The target is a TetR-like C-terminal domain-containing protein from an unclassified Streptosporangium, and the sequence used here may be just one domain of it. The binder is a 64-residue minibinder.

Target sequence: MTIRHPTKDDLLMAALEHARAPDMDAAPAGQSIDELTSSIAELFSRPRFRTLMARVIGASVDYPKLVTAYTERYLQPRLNALAQIAQQAIDAGHLPPDTDPSVIQDILASSIGSVLLQHAEDVTAAQLERRLRILLHHIGYQP

Starting binder: MKMTKKEKLKKLKKVIIKELAEKGIIKDENGNPPKWTDKELLQLYRIYKLFKTEEEIEEIIKKV

Here is the predicted structure of the unmutated complex.
Amino acid sequence: MTIRHPTKDDLLMAALEHARAPDMDAAPAGQSIDELTSSIAELFSRPRFRTLMARVIGASVDYPKLVTAYTERYLQPRLNALAQIAQQAIDAGHLPPDTDPSVIQDILASSIGSVLLQHAEDVTAAQLERRLRILLHHIGYQP
Amino acid sequence: MKMTKKEKLKKLKKVIIKELAEKGIIKDENGNPPKWTDKELLQLYRIYKLFKTEEEIEEIIKKV
């Protein structure tokens, strides 16, 4: 239990955390590429979740320092965990041995961006998962 | 009665200080928080607008 004076950055980050929860408390879950893919597809089939992510992406234009702080505190640990799962898949032979583990997050980010830009109101979890798995197949993913 | 923008900003600051106290970063909401300028308080409001409607913000600040 540590007590200290809050900085202005502490207050800013607490505001980010408070304002985004509980709408963003849902996070992709899973310990494999298969489980994460299914979880991401389910999350982004939810219209409110897509709307909130679009707002964050759009905010990077007007508020770059705020989005950078958000990314470093809340998104980066999830990206690091995803890179570990990708590395495990490479080690197990499910991806080509020369795969850059960050490719998995690039595929997920691109698919999310495509969904948000197209305003895909009829995108189901099954449709999004199929899109993601086609992309994974093209980079050599073998479940 | 309508709450002014300045009043909303002050109440949002109180919400965040309360959260810091709950997390153990400060002793309680009466600890020594930094003095914030009007510009910094406006940034706080803009953070909430990323995720919340005006009505949701008003709900949050009713607690203070």
């Amino acid at each position: 239990m540590t007590i200290r004076h809050p900085t202005k950055d502490d207050l800013l980050m607490a505001a980010l955390e408070h304002a985004r929860a509980p709408d963003m408390d849902a996070a992709p879950a899973g310990q494999s590429i298969d489980e994460l893919t299914s979880s991401i597809a389910e999350l982004f089939s939810r219209p409110r979740f897509r709307t909130l992510m679009a707002r964050v992406i759009g905010a990077s234009v007007d508020y770059p320092k705020l989005v950078t702080a958000y990314t470093e505190r809340y998104l980066q640990p999830r990206l690091n965990a995803l890179a570990q799962i990708a590395q495990q898949a490479i080690d197990a032979g499910h991806l080509p041995p020369d795969t850059d583990p960050s490719v998995i997050q690039d595929i997920l980010a691109s698919s999310i961006g495509s969904v948000l830009l197209q305003h895909a109101e009829d995108v189901t979890a099954a449709q999004l998962e199929r899109r993601l798995r086609i992309l994974l197949h093209h980079i050599g993913y073998q479940p | 009665m309508k709450m002014t923008k300045k009043e909303k900003l002050k109440k949002l600051k109180k919400v965040i200080i309360k959260e810091l106290a709950e997390k153990g970063i400060i002793k309680d909401e009466n600890g020594n928080p930094p003095k914030w300028t009007d510009k910094e308080l406006l940034q706080l409001y803009r953070i909430y607008k990323l995720f919340k409607t005006e009505e949701e913000i008003e709900e949050i600040i009713k607690k203070v």

The site is mostly helical, spanning target residues K8 to A19 and parts of R48 to Y70, with neighboring loops. It mixes leucines and alanines with charged side chains.

All structures and outcomes here come from computation, and no affinity has been measured. Each variant is compared with the template, the best design so far, and substitutions always refer to the binder. Because they come in groups, explanations of individual effects are inferences. The first template is the starting binder, which the model cannot place on the target with confidence.

What happens with I25→Q in a binder loop and Q43→V and Y48→Q in helix 2? Predicted binding is reduced. Neither design docks convincingly, so there are no contacts to explain the difference, and the starting binder stays.

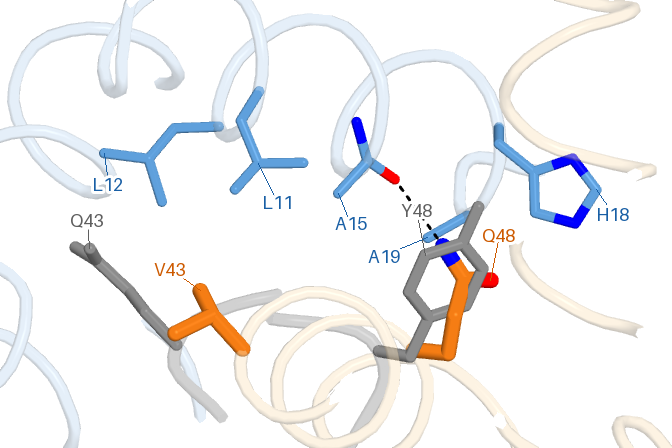
Y48→Q and Q43→V near target L12, A15 and H18, with old side chains in gray, new ones in orange and target residues in blue. Only one of the repeated predictions is pictured each time, with dashes for its possible hydrogen bonds; the text follows the consensus of the predictions, so the two can differ.

How does the combination of I25→K, R46→Y and F51→Y fare? It is predicted to be beneficial, and becomes the template. A defined complex appears, with both new tyrosines of helix 2 in the interface. Y46 lies against target R55, A59, Y63 and L66 and hydrogen-bonds to the R55 backbone. Y51 rests on target A19, R20, A21, D25 and L52 and hydrogen-bonds to D25. Tyrosine plausibly suits both spots because it pairs a broad ring with a polar tip. The binder's K25 only grazes target I3 and R4.

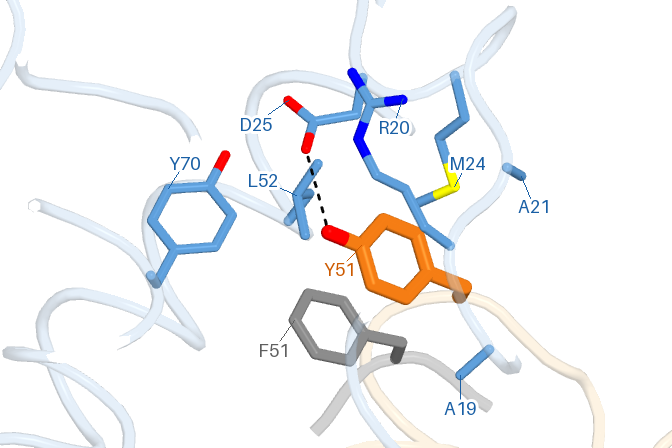
F51→Y among target A19, R20, A21, D25 and L52.

What about V15→T in helix 1, N32→R in a loop, and Y51→F? The result is a predicted loss. Positions 15 and 32 remain at the fringe, by target H18 and H5 respectively. F51 keeps much of the packing, reaches target Y70 and makes a backbone hydrogen bond to target R48, but without a hydroxyl it loses the bond to target D25. That is a likely cost, though other contacts shift too.

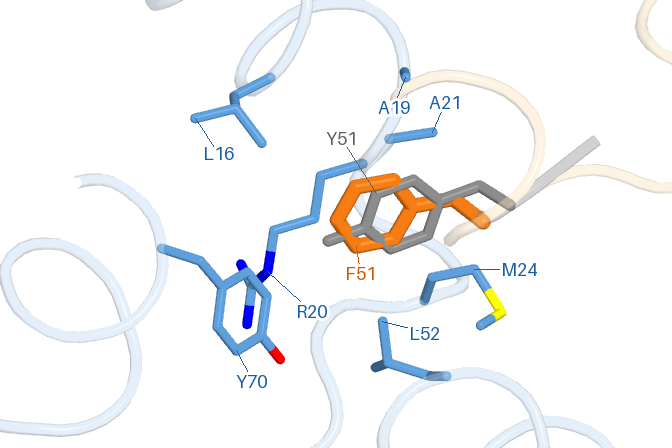
Y51→F beside target A19, R20, L52 and Y70.

Where do K25→I, Q43→S and Y46→R lead? By the model, this variant is far less likely to bind, and its docking becomes uncertain. Serine is short for Q43's place against target L12, Y63 and L66. Arginine replaces the Y46 ring with a positive charge near target R55, where repulsion is plausible.

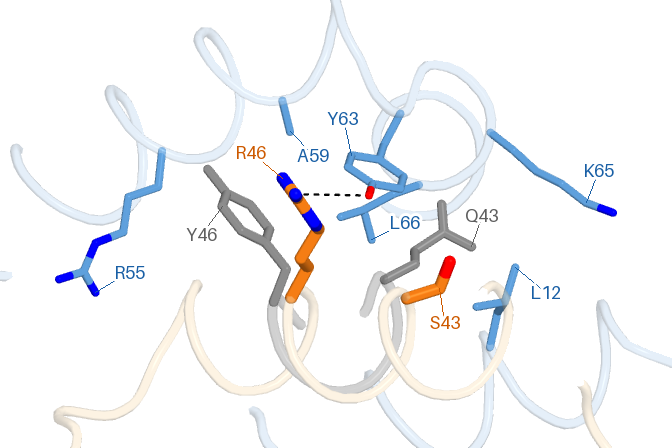
Y46→R and Q43→S near target R55, A59, Y63 and L66.

And K25→E with L42→F and Y46→E? Predicted binding is sharply reduced, with no reliable complex. K25 and L42 had only marginal contacts, which directs suspicion to Y46. Glutamate could complement target R55 in charge, but cannot cover target A59 and L66 as a ring does.

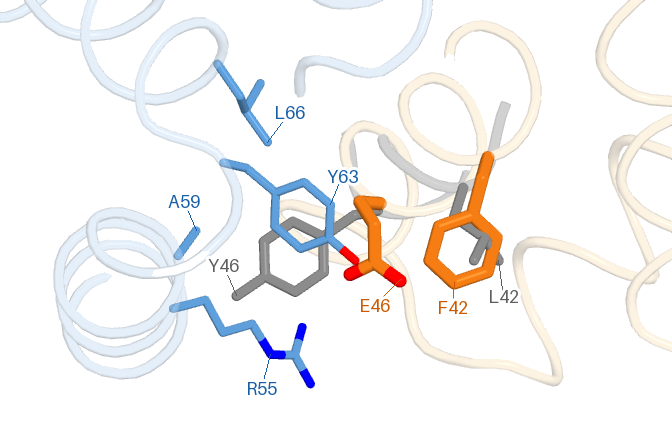
Y46→E and L42→F near target R55, Y63 and L66.

What is the effect of I47→L, Y48→L and Y51→A, all in helix 2? They are predicted to be strongly deleterious, and the model no longer settles on an arrangement. In the template, I47 sits in a hydrophobic patch of target L12, A15, L16 and L66, while Y48 covers target A15, H18 and A19 and hydrogen-bonds to H18. The variant reshapes the first side chain and removes the rings and hydroxyls at 48 and 51, any of which could matter.

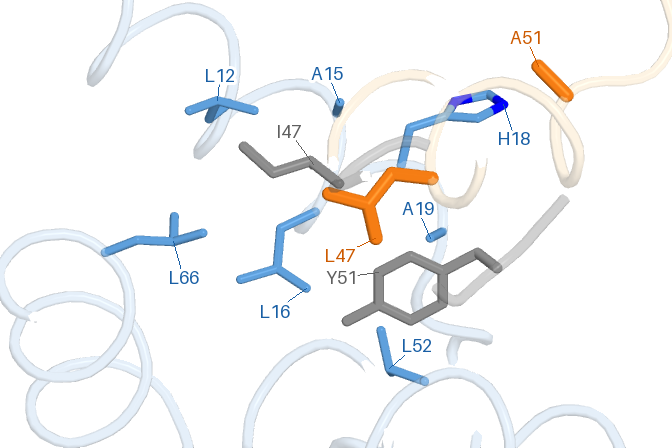
I47→L and Y51→A by target L12, L16, A19 and L52.

How do E19→D in helix 1, L42→V and Y46→H compare with the template? Predicted binding is reduced. D19 still meets target H18, and V42 remains peripheral. H46 touches and hydrogen-bonds to target Y63, but gives up tyrosine's contacts with target R55, A59 and L66. The smaller ring seems to fill only part of the space.

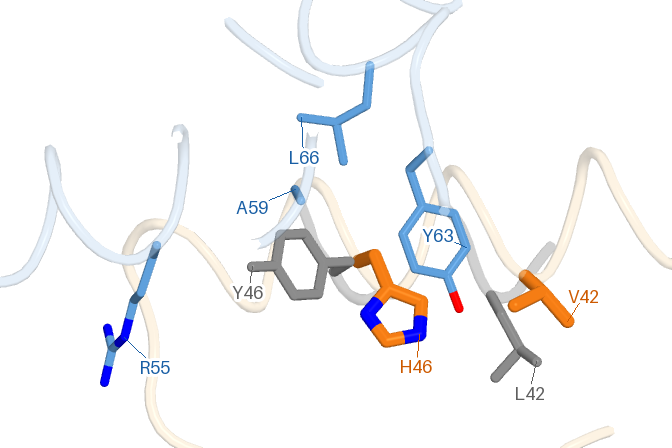
Y46→H and L42→V near target R55, A59 and Y63.

What follows from I16→L in helix 1, together with K25→I and Y51→F? A large predicted loss follows, leaving no dependable placement. I16 had nestled against target L11, A14 and A15, where leucine's different branching may fit poorly. F51 again lacks the hydroxyl for target D25, but an earlier variant docked with it, so the other substitutions probably contribute.

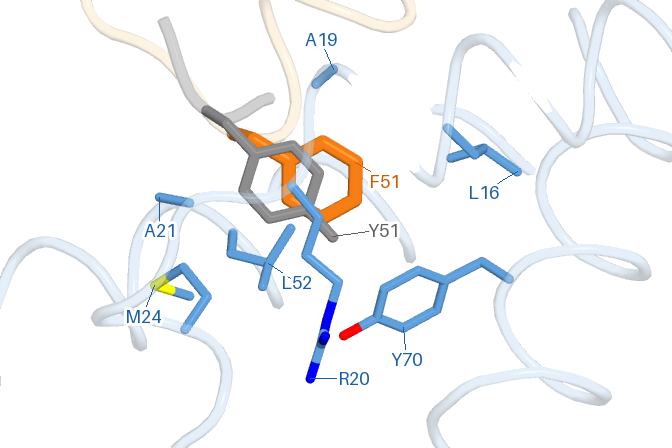
Y51→F with target A19, R20, A21 and L52.

What does the model make of I16→N, the loop substitution G24→S, and L50→Y in helix 2? It finds binding much less likely and cannot position the binder securely. Asparagine brings a polar amide to the nonpolar patch around target L11. Tyrosine may crowd the spot where L50 met target L52, R55 and V56. G24 only brushed target M1, although replacing a glycine can strain a loop.

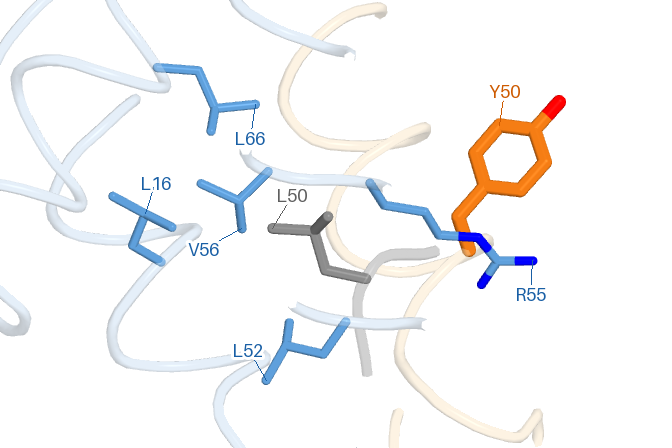
L50→Y near target L52, R55 and V56, with the variant overlaid on the earlier design's pose.

How about I16→V, G31→E in a loop, and E54→D in helix 3? Predicted binding is improved, and all three pass into the template. V16 keeps the contacts with target L11, A14 and A15, so a smaller branched hydrophobe appears sufficient. E31 lightly touches target R4, H5 and P6, and D54 makes no lasting contact. Acid near target R4 could help, but the contacts do not clearly explain the gain.

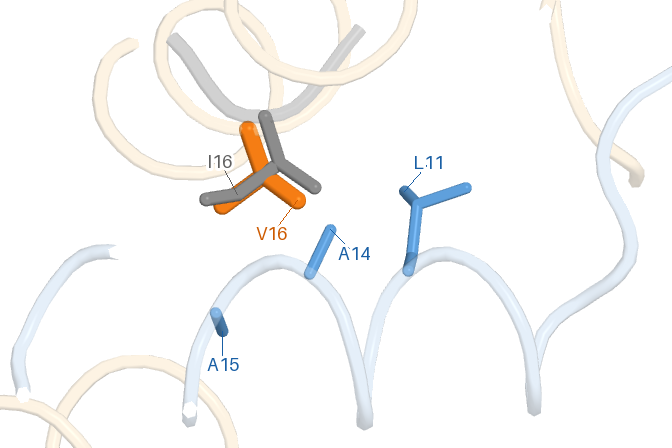
I16→V against target L11, A14 and A15.

What do Q43→S, Y46→R and Y51→I do to this template? Together they are predicted to be severely deleterious, and the docking is lost. Both tyrosines go, along with the hydroxyls that bonded to target D25 and the R55 backbone. Isoleucine is hydrophobic, but probably too compact for the surface Y51 covered, from target A19 to M24 and L52.

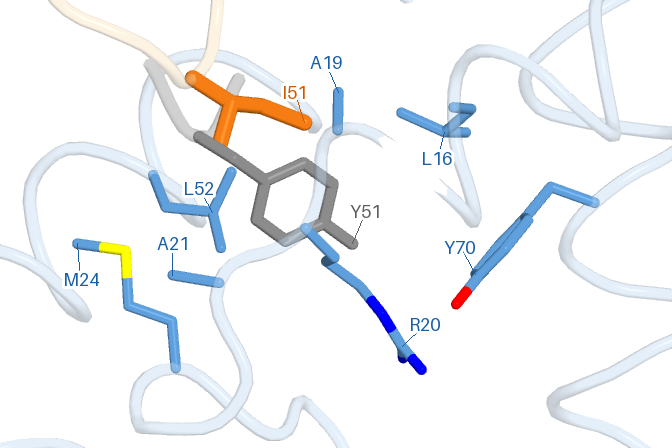
Y51→I near target A19, R20, M24 and L52.

What comes of the loop substitutions E29→D and W36→L, with Q43→E? This is a large predicted gain, and the variant becomes the template. E43 keeps glutamine's contacts with target Y63 and L66 and adds a hydrogen bond to the L66 backbone. L36 meets target K8 and L11 as tryptophan did, and the binder's nearby P34 now reaches target L11, perhaps because the slimmer side chain lets the loop settle. D29 has no persistent contact. The credit cannot be assigned to any one substitution.

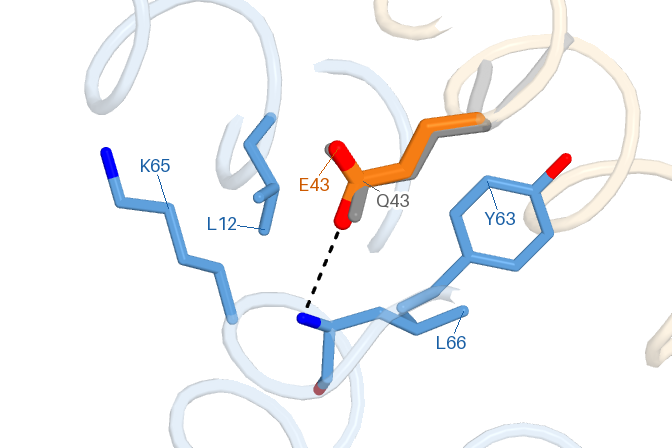
Q43→E beside target Y63, K65 and L66.

How do L20→I and K23→M in helix 1 fare alongside Y46→R? Predicted binding falls steeply, and no convincing complex remains. L20 had rested on target A14, and methionine cannot reproduce K23's salt bridge to target E17. Arginine at 46 once more accompanies a failure to dock, though never as the only change.

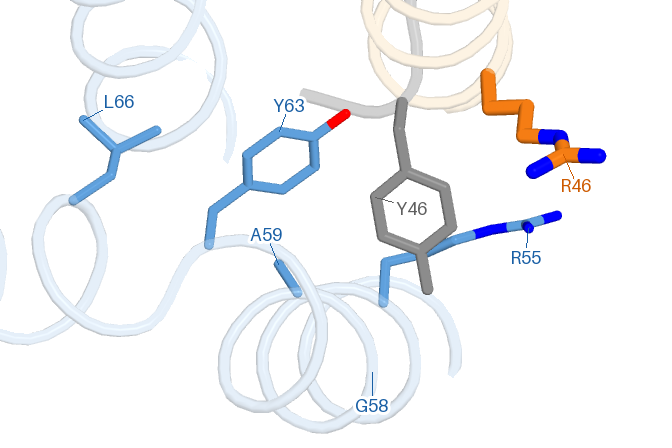
Y46→R near target R55, A59, Y63 and L66.

What if helix 2 takes I47→F, K49→M and L50→W? The variant is far less likely to bind, by the model, although it still docks. F47 retains target A15 and L16 but loses L12 and L66, and W50 exchanges target R55 and V56 for L52. M49 removes a positive charge near target R55, but also loses the backbone hydrogen bond to it, as does the binder's Y46. The bulky rings may keep the helix from seating closely.

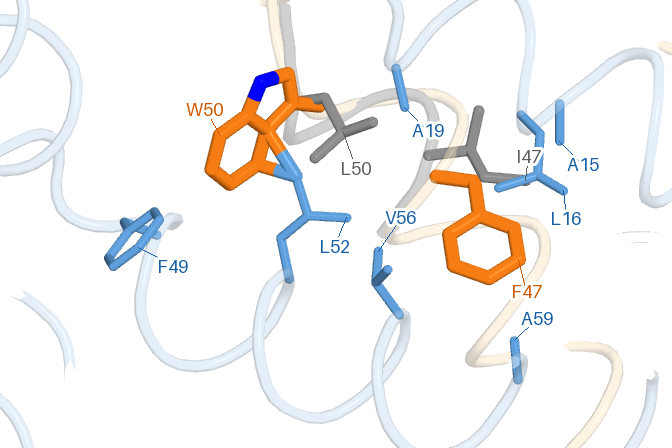
L50→W and I47→F near target A15, L16, L52 and V56, with the old binder overlaid on the new pose.

What results from L20→A, K39→E in helix 2, and Y46→H? The set is predicted to be deleterious. A20 scarcely reaches target A14. K39 had leaned on target Y63 and hydrogen-bonded to the backbone of target D62, whereas E39 only skims D62, whose charge may repel it. H46 again engages target Y63 alone.

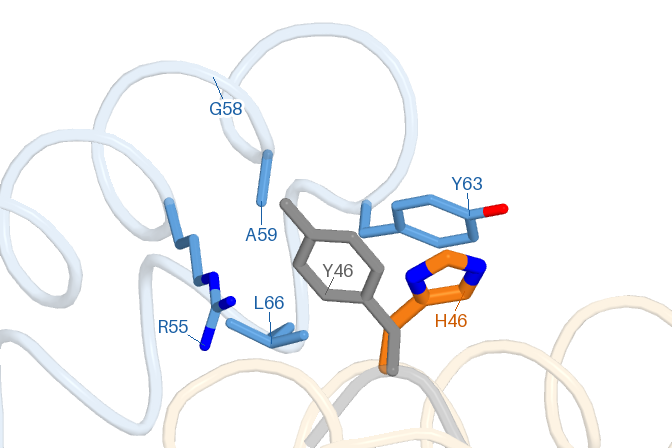
Y46→H beside target R55, A59 and Y63.

Where do L36→I, I47→M and Y48→F leave the binder? Predicted binding is greatly reduced, and its placement becomes unreliable. The substitutions look conservative, yet F48 cannot offer a hydroxyl to target H18. M47 puts a flexible chain among the target's leucines, and I36 changes the shape facing target K8 and L11.

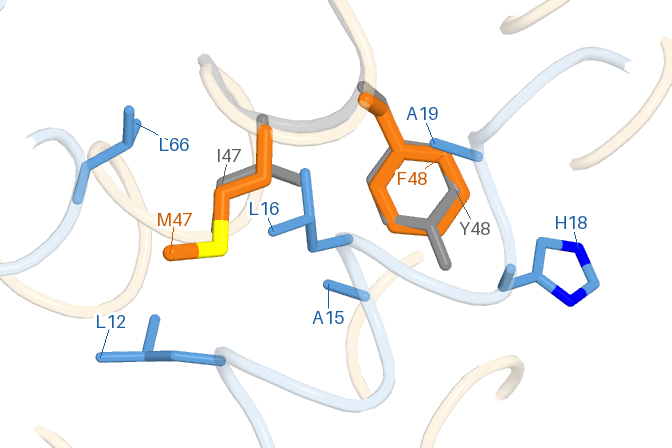
I47→M and Y48→F near target L12, L16, H18 and L66.

And what of E19→L, N30→E in a loop, and E40→Q in helix 2? They bring a predicted loss. L19 still touches target H18 but without the hydrogen bond, and E30 leaves target P6. Q40 stays against target K8, but its neutral amide cannot keep the salt bridge. New contacts with target L11 apparently do not compensate.

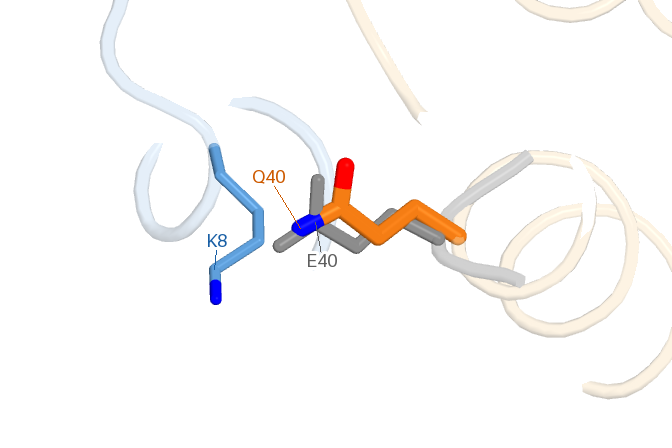
E40→Q beside target K8.

The best design overall is the template completed by E29→D, W36→L and Q43→E, which also carries I25→K, R46→Y, F51→Y, I16→V, G31→E and E54→D. Its modelled interface is confident, and predicted binding is far better than at the start.

Final binder: MKMTKKEKLKKLKKVVIKELAEKGKIKDDNENPPKLTDKELLELYYIYKLYKTDEEIEEIIKKV

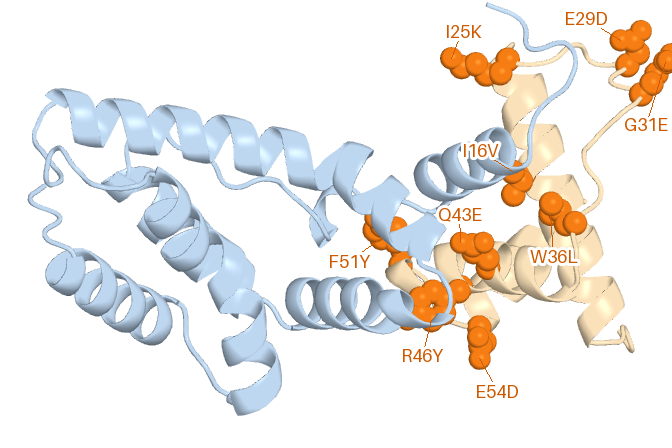
The final complex, with the target in pale blue, the binder in pale orange and side chains that differ from the start as orange spheres.

For this target, the predictions favor an interface built on binder helix 2, with tyrosines that both pack and hydrogen-bond: Y46 to the target's R55 backbone, Y48 to its H18 and Y51 to its D25. Between them, medium-sized aliphatic side chains are preferred, I47 against target L12, L16 and L66, and L50 against target V56. The binder's V16, L20, P34 and L36 cover the target's L11 and A14 region. Around the rim, the favored binder residues are E19 for target H18, K23 for target E17, K39 for target D62, E40 for target K8 and E43 for target Y63 and L66.

With the caution that no substitution is tested alone, the predictions argue against replacing those tyrosines, especially with a charged residue at 46. They also disfavor large rings at 47 and 50, a polar side chain at 16, and removing the charges that pair with target K8 and E17.